Engineer: The surface to cover is an exposed strand and the largely hydrophobic helices beside it, on an HK97 gp10 family phage protein from Streptomyces.

The target sequence is: MSGGAFTDPTALAAALERGAAQTVAAMHAVMRHRSQALVEQVQHNASGRPGPRVITGKYRASWRADVQAAGPVVVAEVGTSAPQARRLAFGFVGADSLGRHYAQPPFPHLGPAVAQAGPVLVRELNDAVKRSL

The starting design, a 66-residue minibinder, is: MAKYLFVALFDPKLAEKAKKLFEEILEDEDLDDEEVDKKISKLVKKLGKESVIDIEKLFPIYFFRN

Co-folded model of the target and the binder:
Amino acid sequence: MSGGAFTDPTALAAALERGAAQTVAAMHAVMRHRSQALVEQVQHNASGRPGPRVITGKYRASWRADVQAAGPVVVAEVGTSAPQARRLAFGFVGADSLGRHYAQPPFPHLGPAVAQAGPVLVRELNDAVKRSL
Amino acid sequence: MAKYLFVALFDPKLAEKAKKLFEEILEDEDLDDEEVDKKISKLVKKLGKESVIDIEKLFPIYFFRN
Repeated sequence: MSGGAFTDPTALAAALERGAAQTVAAMHAVMRHRSQALVEQVQHNASGRPGPRVITGKYRASWRADVQAAGPVVVAEVGTSAPQARRLAFGFVGADSLGRHYAQPPFPHLGPAVAQAGPVLVRELNDAVKRSL
Repeated sequence: MAKYLFVALFDPKLAEKAKKLFEEILEDEDLDDEEVDKKISKLVKKLGKESVIDIEKLFPIYFFRN
């Protein structure tokens, strides 16, 4: 009934602003859920083979997701500040630690997780936007 | 540090500007982790104020490496 209820331009503008806020809130929730799921998938991939052999429980646990939003912009930061992170993520020193270098893309425990997570995130963001209209 | 940014932005007119600005922050080797986090937060707030929602488009995830 929103269309039939608006005889005042101020009320119409407020209704449009509420719809936009609901859409952004839905997007924010999807980003929070999927970024945390990505952290969990990275941790899972780092727990077994063929993941990097020098992965410790402390390194696995250091992965986190942080999400922030402002207006129609939602940014999820997924990562770790562990000191070994750059070497493990890029495969730079895998040969030094075990005498074995993963002949791998730069992110052997992260790449498959991102590839899996991307399509799901896009689909859920689209669904959230549609439900909010 | 190893971090990735996933950015959803519904304003295609700002999308290219946003990509460049996030890349500049992540590519600046003089910034430590705390400075990167602060600049990202400030940029998100600035882009949020400048954005016009285009509900017909949903931006894909942007991946940035550090």

Analyst: Every structure and outcome here is a computed prediction, with nothing measured at the bench. Each candidate makes swaps in the binder and is compared with the baseline, the best design so far.

Engineer: What does F6→Y/F10→Y/R65→V do to the starting design?

Analyst: Predicted affinity is lower, so the start remains the baseline. The swaps add hydroxyls to rings in the binder's first strand and the following loop, and remove a positive charge from its second strand. Neither design is placed reliably on the target, so there are no contacts to explain the difference.

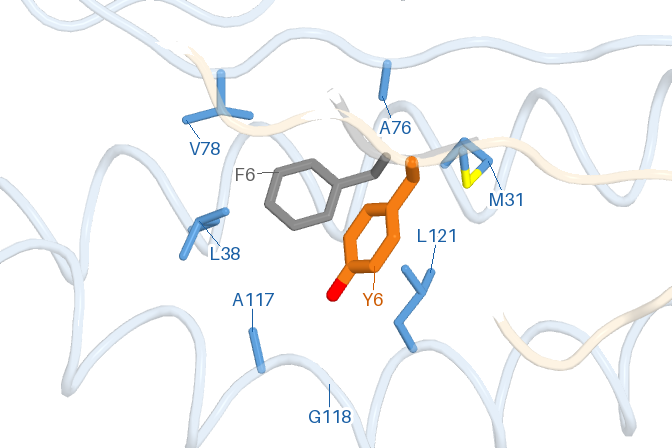
Binder swap F6→Y near target M31, L38 and V78, with the old side chain gray, the new one orange and target residues blue. Here and below, any dashes link polar atoms that lie close in one sampled model; the text counts only contacts that most of the models share.

Engineer: How about A8→V/F10→G/V36→K?

Analyst: Predicted affinity is higher, and this becomes the baseline. The binder now has a well-defined placement. Its V8, in the first strand, rests against target M31 and L125 and forms a backbone hydrogen bond with target V74. Its G10 continues the backbone pairing at target P72, while K36, in its second helix, makes no lasting contact. This candidate alone cannot divide the credit among the swaps.

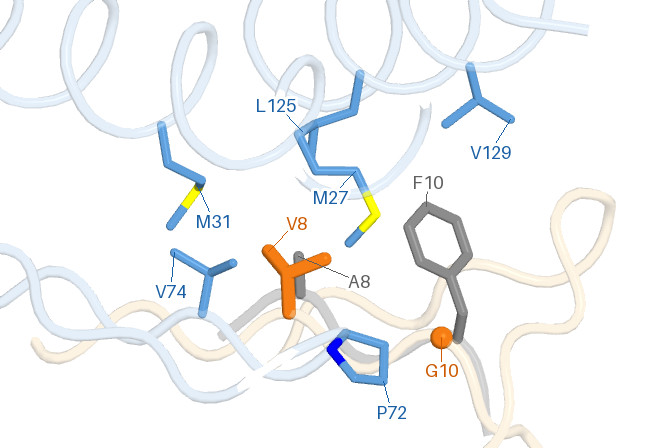
Binder swaps A8→V/F10→G with target M31, P72, V74 and L125.

Engineer: And L5→F/L9→F/Y62→L?

Analyst: Predicted affinity is far lower, and the baseline stays. Beforehand, binder L5 lies against target V75 and E77, binder L9 meets target V73, and Y62, in the binder's second strand, grazes target G118. Afterward, no dependable placement remains. The new rings may crowd the first strand, but no swap is tested separately.

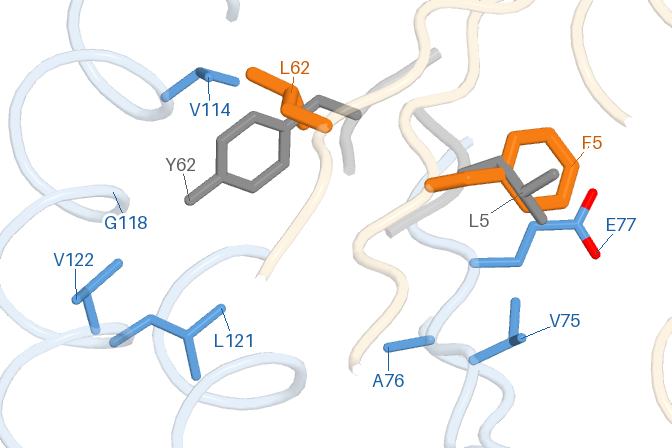
Binder swaps L5→F/Y62→L with target V75, E77 and G118.

Engineer: What happens with I55→V, in a binder loop?

Analyst: Predicted affinity is about the same, so I55 stays. Isoleucine touches target V129 and L133, whereas valine, one carbon smaller, keeps only V129. That suggests the contact with target L133 contributes little.

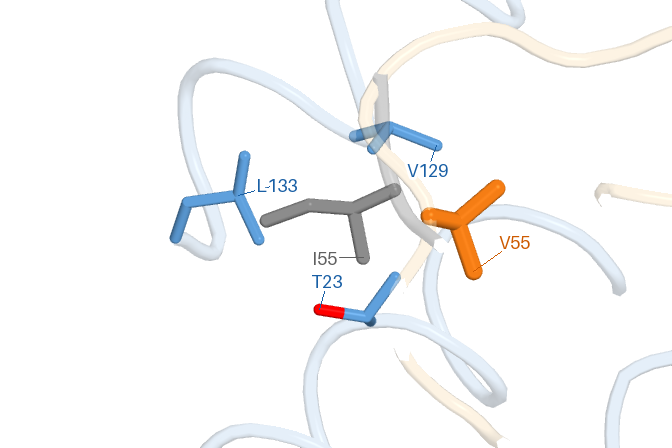
Binder swap I55→V with target T23, V129 and L133.

Engineer: What about F6→V, in the first strand?

Analyst: It lowers predicted affinity and is dropped. Both residues make a backbone hydrogen bond with target A76, but the ring reaches target L38 and V78, while valine meets target M31 instead. Binder K3 also stops lying against target E77 and G79. Valine may be too small for this hydrophobic space.

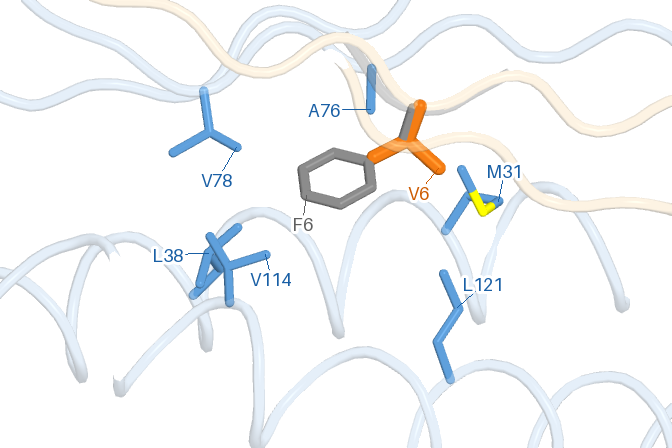
Binder swap F6→V with target M31, L38, A76 and V78.

Engineer: How does A2→L fare, at the beginning of that strand?

Analyst: Predicted affinity is essentially unchanged, and the baseline keeps A2. Alanine touches target A85, and leucine adds target W63, F90 and L110 while preserving the backbone bond to target T80. Leucine suits that aromatic and aliphatic patch chemically, yet the added contacts bring no clear benefit in this candidate.

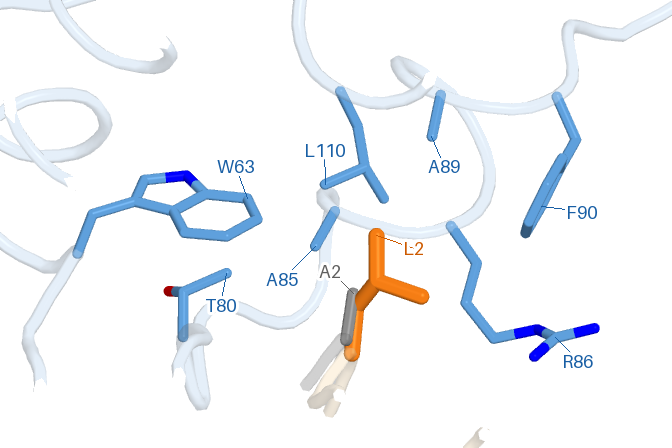
Binder swap A2→L with target W63, A85, F90 and L110.

Engineer: And A2→E at the same position?

Analyst: That gives far lower predicted affinity, so A2 stays. Alanine's contact with target A85 and its bond to target T80 give way to a binder with no reliable placement. A likely reason is the cost of pushing a charged carboxylate, which prefers water, into a mostly hydrophobic patch.

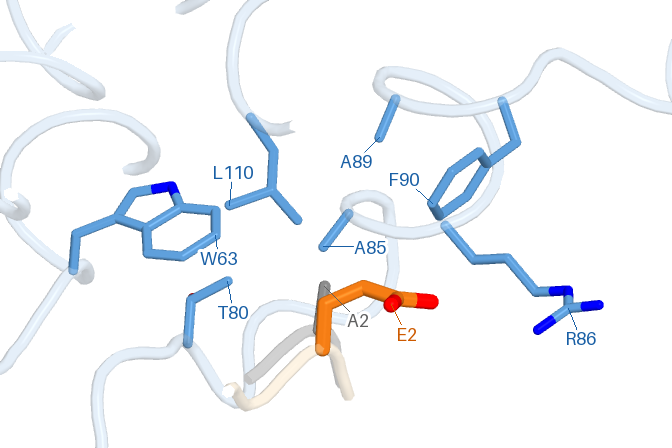
Binder swap A2→E with target W63, T80, A85 and F90.

Engineer: What does F6→I give?

Analyst: Higher predicted affinity, and I6 joins the baseline. It keeps the backbone bond to target A76 but gives up the ring's contacts with target L38 and V78. Elsewhere, binder M1 gains contact with target S81 and a hydrogen bond to target R86, and binder F59 reaches target M27. Binder K3, L58 and F64 lose target G79, L125 and F90, respectively.

Isoleucine and valine both branch near the backbone, which favors strands, so branching alone cannot be the reason. Perhaps isoleucine combines that preference with enough bulk, though the contacts do not settle it.

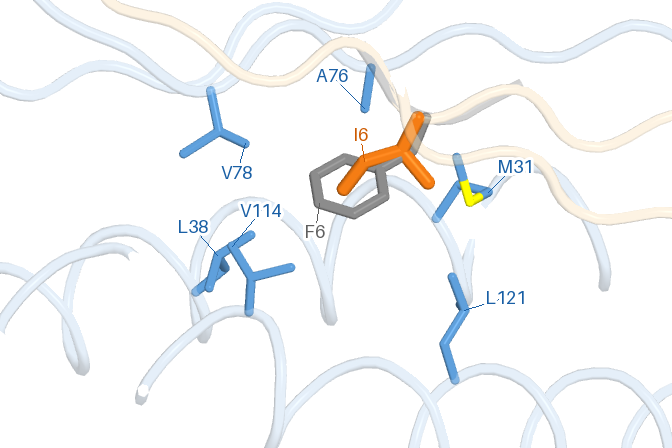
Binder swap F6→I with target M31, L38, A76 and L121.

Engineer: What does A2→L do on this baseline?

Analyst: Predicted affinity is higher, and L2 is carried forward. Alanine here touches target A85, R86 and F90, while leucine nestles against target W63, F90 and L110, with the bond to target T80 intact. Binder K3, I6 and L58 gain target G79, L121 and M27, respectively, as binder Y4, I53 and F59 lose target F90, T23 and M27. The same swap is neutral alongside binder F6, so its value seems to depend on how the rest of the strand sits.

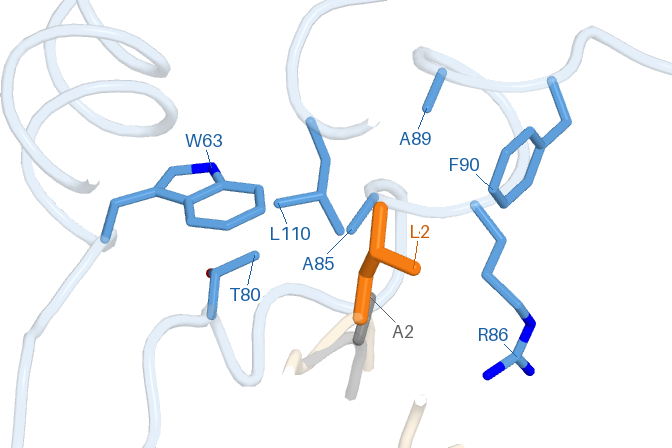
Binder swap A2→L with target W63, T80, F90 and L110.

Engineer: How about K45→V, in the second helix?

Analyst: Predicted affinity is far lower, so K45 stays. Either side chain only brushes target A70, which leaves the drop unexplained by contacts. Valine's weaker preference for helices could play a part.

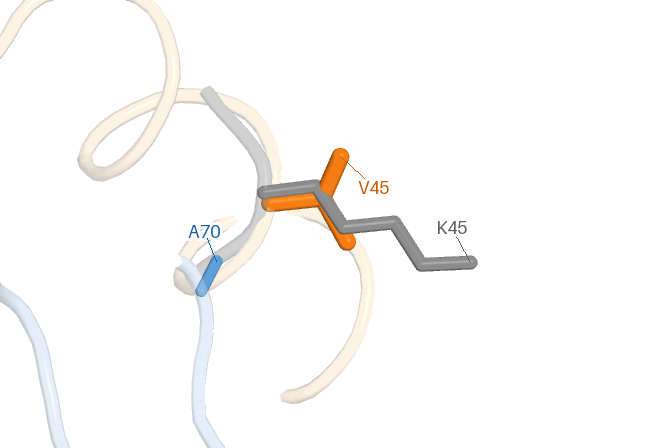
Binder swap K45→V with target A70.

Engineer: What comes of V8→L/L9→E/Y62→E?

Analyst: Much lower predicted affinity, and none of the swaps is kept. In the baseline, binder V8 fits against target M27, M31 and L125, binder L9 covers target V73, and binder Y62 skims target L121 and V122. The candidate has no trustworthy placement. New charges near hydrophobic surfaces could be responsible, as could the larger side chain at binder position 8.

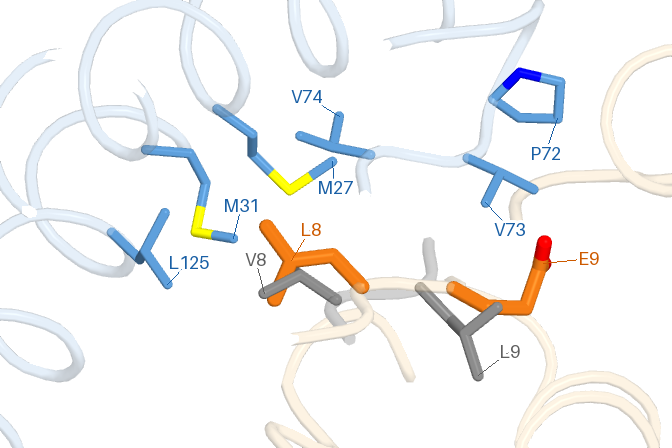
Binder swaps V8→L/L9→E with target M27, M31, V73 and L125.

Engineer: And R65→N, in the second strand?

Analyst: This leaves predicted affinity far lower, and R65 is retained. Arginine forms a salt bridge with target E77, whereas the shorter, neutral asparagine has no consistent partner. Binder K3 also loses its packing against target E77 and G79, and binder I6 loses target L121. New loop contacts with target T23, M27 and N126 do not compensate, suggesting that the charge pair helps seat the binder.

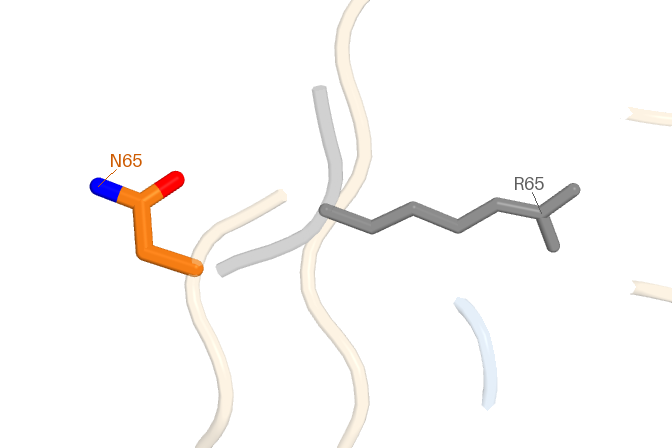
Binder swap R65→N, with the old binder laid onto the new pose and no target residue close enough to draw.

Engineer: How does L2→M/V8→A/L9→F compare?

Analyst: Its predicted affinity is far lower, so the baseline holds. Binder M2 keeps leucine's partners and adds target A85, R86 and A89, and binder F9 still covers target V73. Binder A8 keeps target M31 and its backbone bond but loses target M27 and L125. Binder I6 and V44 also lose target L121 and Q68, respectively. A gap left by alanine is plausible, though the combined swaps prevent assigning blame.

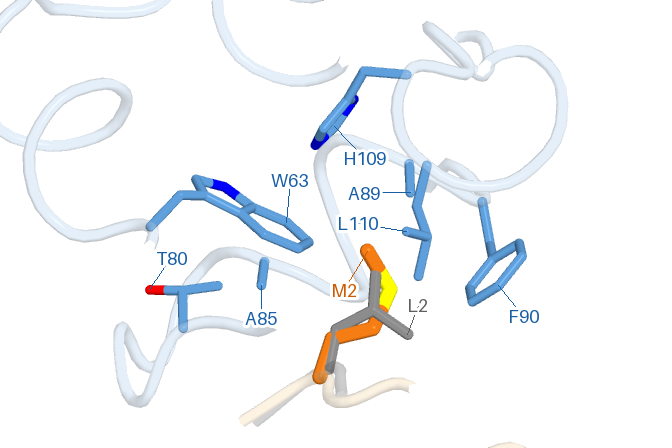
Binder swap L2→M with target W63, A85, A89, F90 and L110.

Engineer: What about M1→L, at the binder's tip?

Analyst: Predicted affinity comes out much lower, and M1 stays. Methionine's backbone pairs with that of target A82, while leucine touches target S81 and makes a backbone hydrogen bond to target R86. Binder K3 loses packing against target E77 and G79, and binder I6 loses target L121. The strand may sit less well, but similar tip contacts accompany the gain from F6→I, so they do not explain this loss on their own.

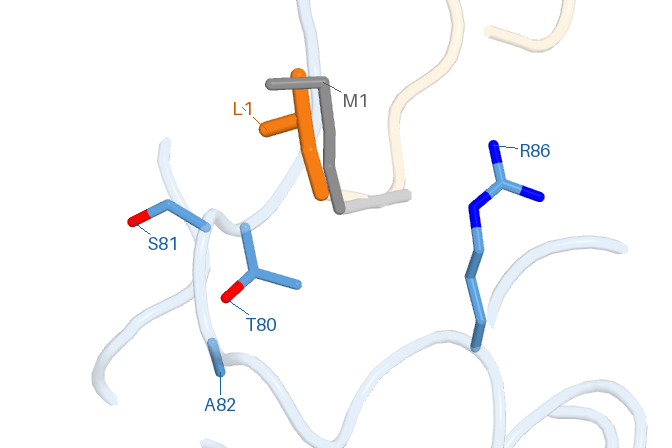
Binder swap M1→L with target S81, A82 and R86.

Engineer: What is the effect of E56→V, in a loop?

Analyst: Far lower predicted affinity, so the swap is set aside. Glutamate only grazes target V129, and valine makes no stable contact. Farther away, binder V8 loses target M27 and binder V44 loses target Q68. The local contacts hardly account for such a drop, so the effect may be indirect, through the loop's shape.

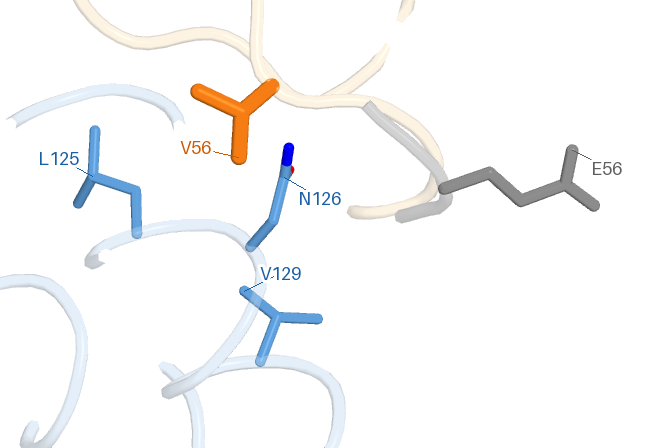
Binder swap E56→V with target L125, N126 and V129, the old binder laid onto the new pose.

Engineer: And I40→H, in the second helix?

Analyst: Predicted affinity is far lower, and I40 remains. Isoleucine has only a glancing contact with target Q68, yet with histidine the binder has no convincing placement. That small contact offers little explanation, though a polar ring might disturb the binder's own packing.

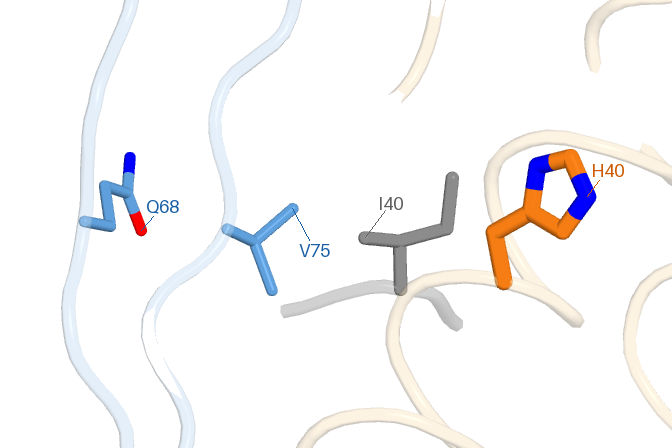
Binder swap I40→H with target Q68 and V75.

Engineer: How does G10→F fare, just after the first strand?

Analyst: It makes predicted affinity far lower, so G10 stays. Phenylalanine keeps the backbone bond to target P72 and adds packing against target T23, V24, M27 and P72. However, binder L47 loses target V73, and binder L58 yields target M27 and L125 to binder F59. The ring may displace better-fitting neighbors, or glycine may allow a more comfortable turn. Since this restores a starting residue by itself, it supports a contribution from the earlier F10→G.

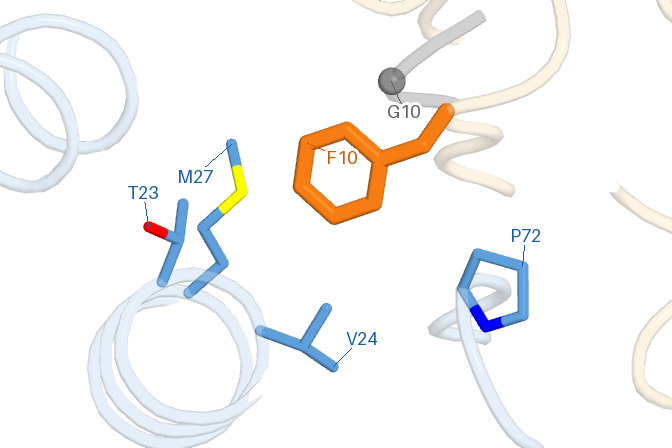
Binder swap G10→F with target T23, V24, M27 and P72.

Engineer: Which design is best overall?

Analyst: The one carrying A2→L/F6→I/A8→V/F10→G/V36→K. Its predicted affinity is far higher than the starting design's, and its interface is modelled with confidence.

Its sequence is: MLKYLIVVLGDPKLAEKAKKLFEEILEDEDLDDEEKDKKISKLVKKLGKESVIDIEKLFPIYFFRN

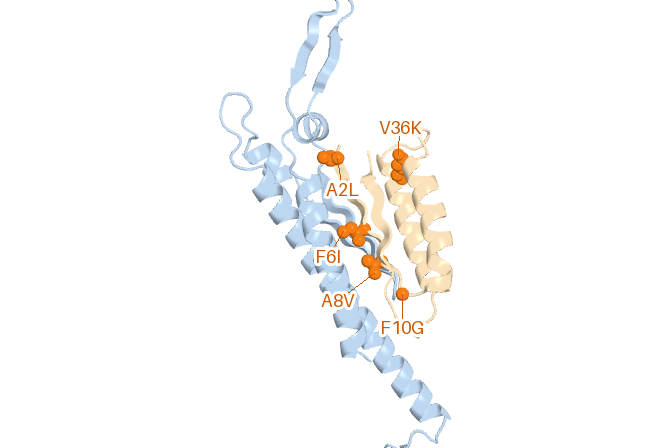
The whole final complex, with the target pale blue, the binder pale orange and side chains that differ from the start as orange spheres.

Engineer: So what does this target want from a binder?

Analyst: The predictions favor a strand paired along the target's own, with binder positions 2, 4, 6, 8 and 10 making backbone bonds to target T80, V78, A76, V74 and P72, respectively. The side chains need to be well sized. Binder L2 suits the patch at target W63, F90 and L110, binder I6 meets target M31 and L121, and binder V8 meets target M27, M31 and L125. Glycine is preferred over phenylalanine where the strand ends. Binder Y4, never varied, lies against target L38, L110 and V114.

On the strand's other face, hydrophobic binder residues L5, V7 and L9 cover target V75 and V73. Binder K3 and R65 offer positive charges to target E77, and binder I55 and L58 add hydrophobic contacts with the target's helices.

The predictions argue against glutamate at binder position 2, valine at 6, leucine at 1 and losing the arginine at 65. They also favor keeping binder I40, K45 and E56, however little those touch the target. Extra contacts alone are a poor guide to predicted affinity, and a swap that is neutral on one baseline can help on another.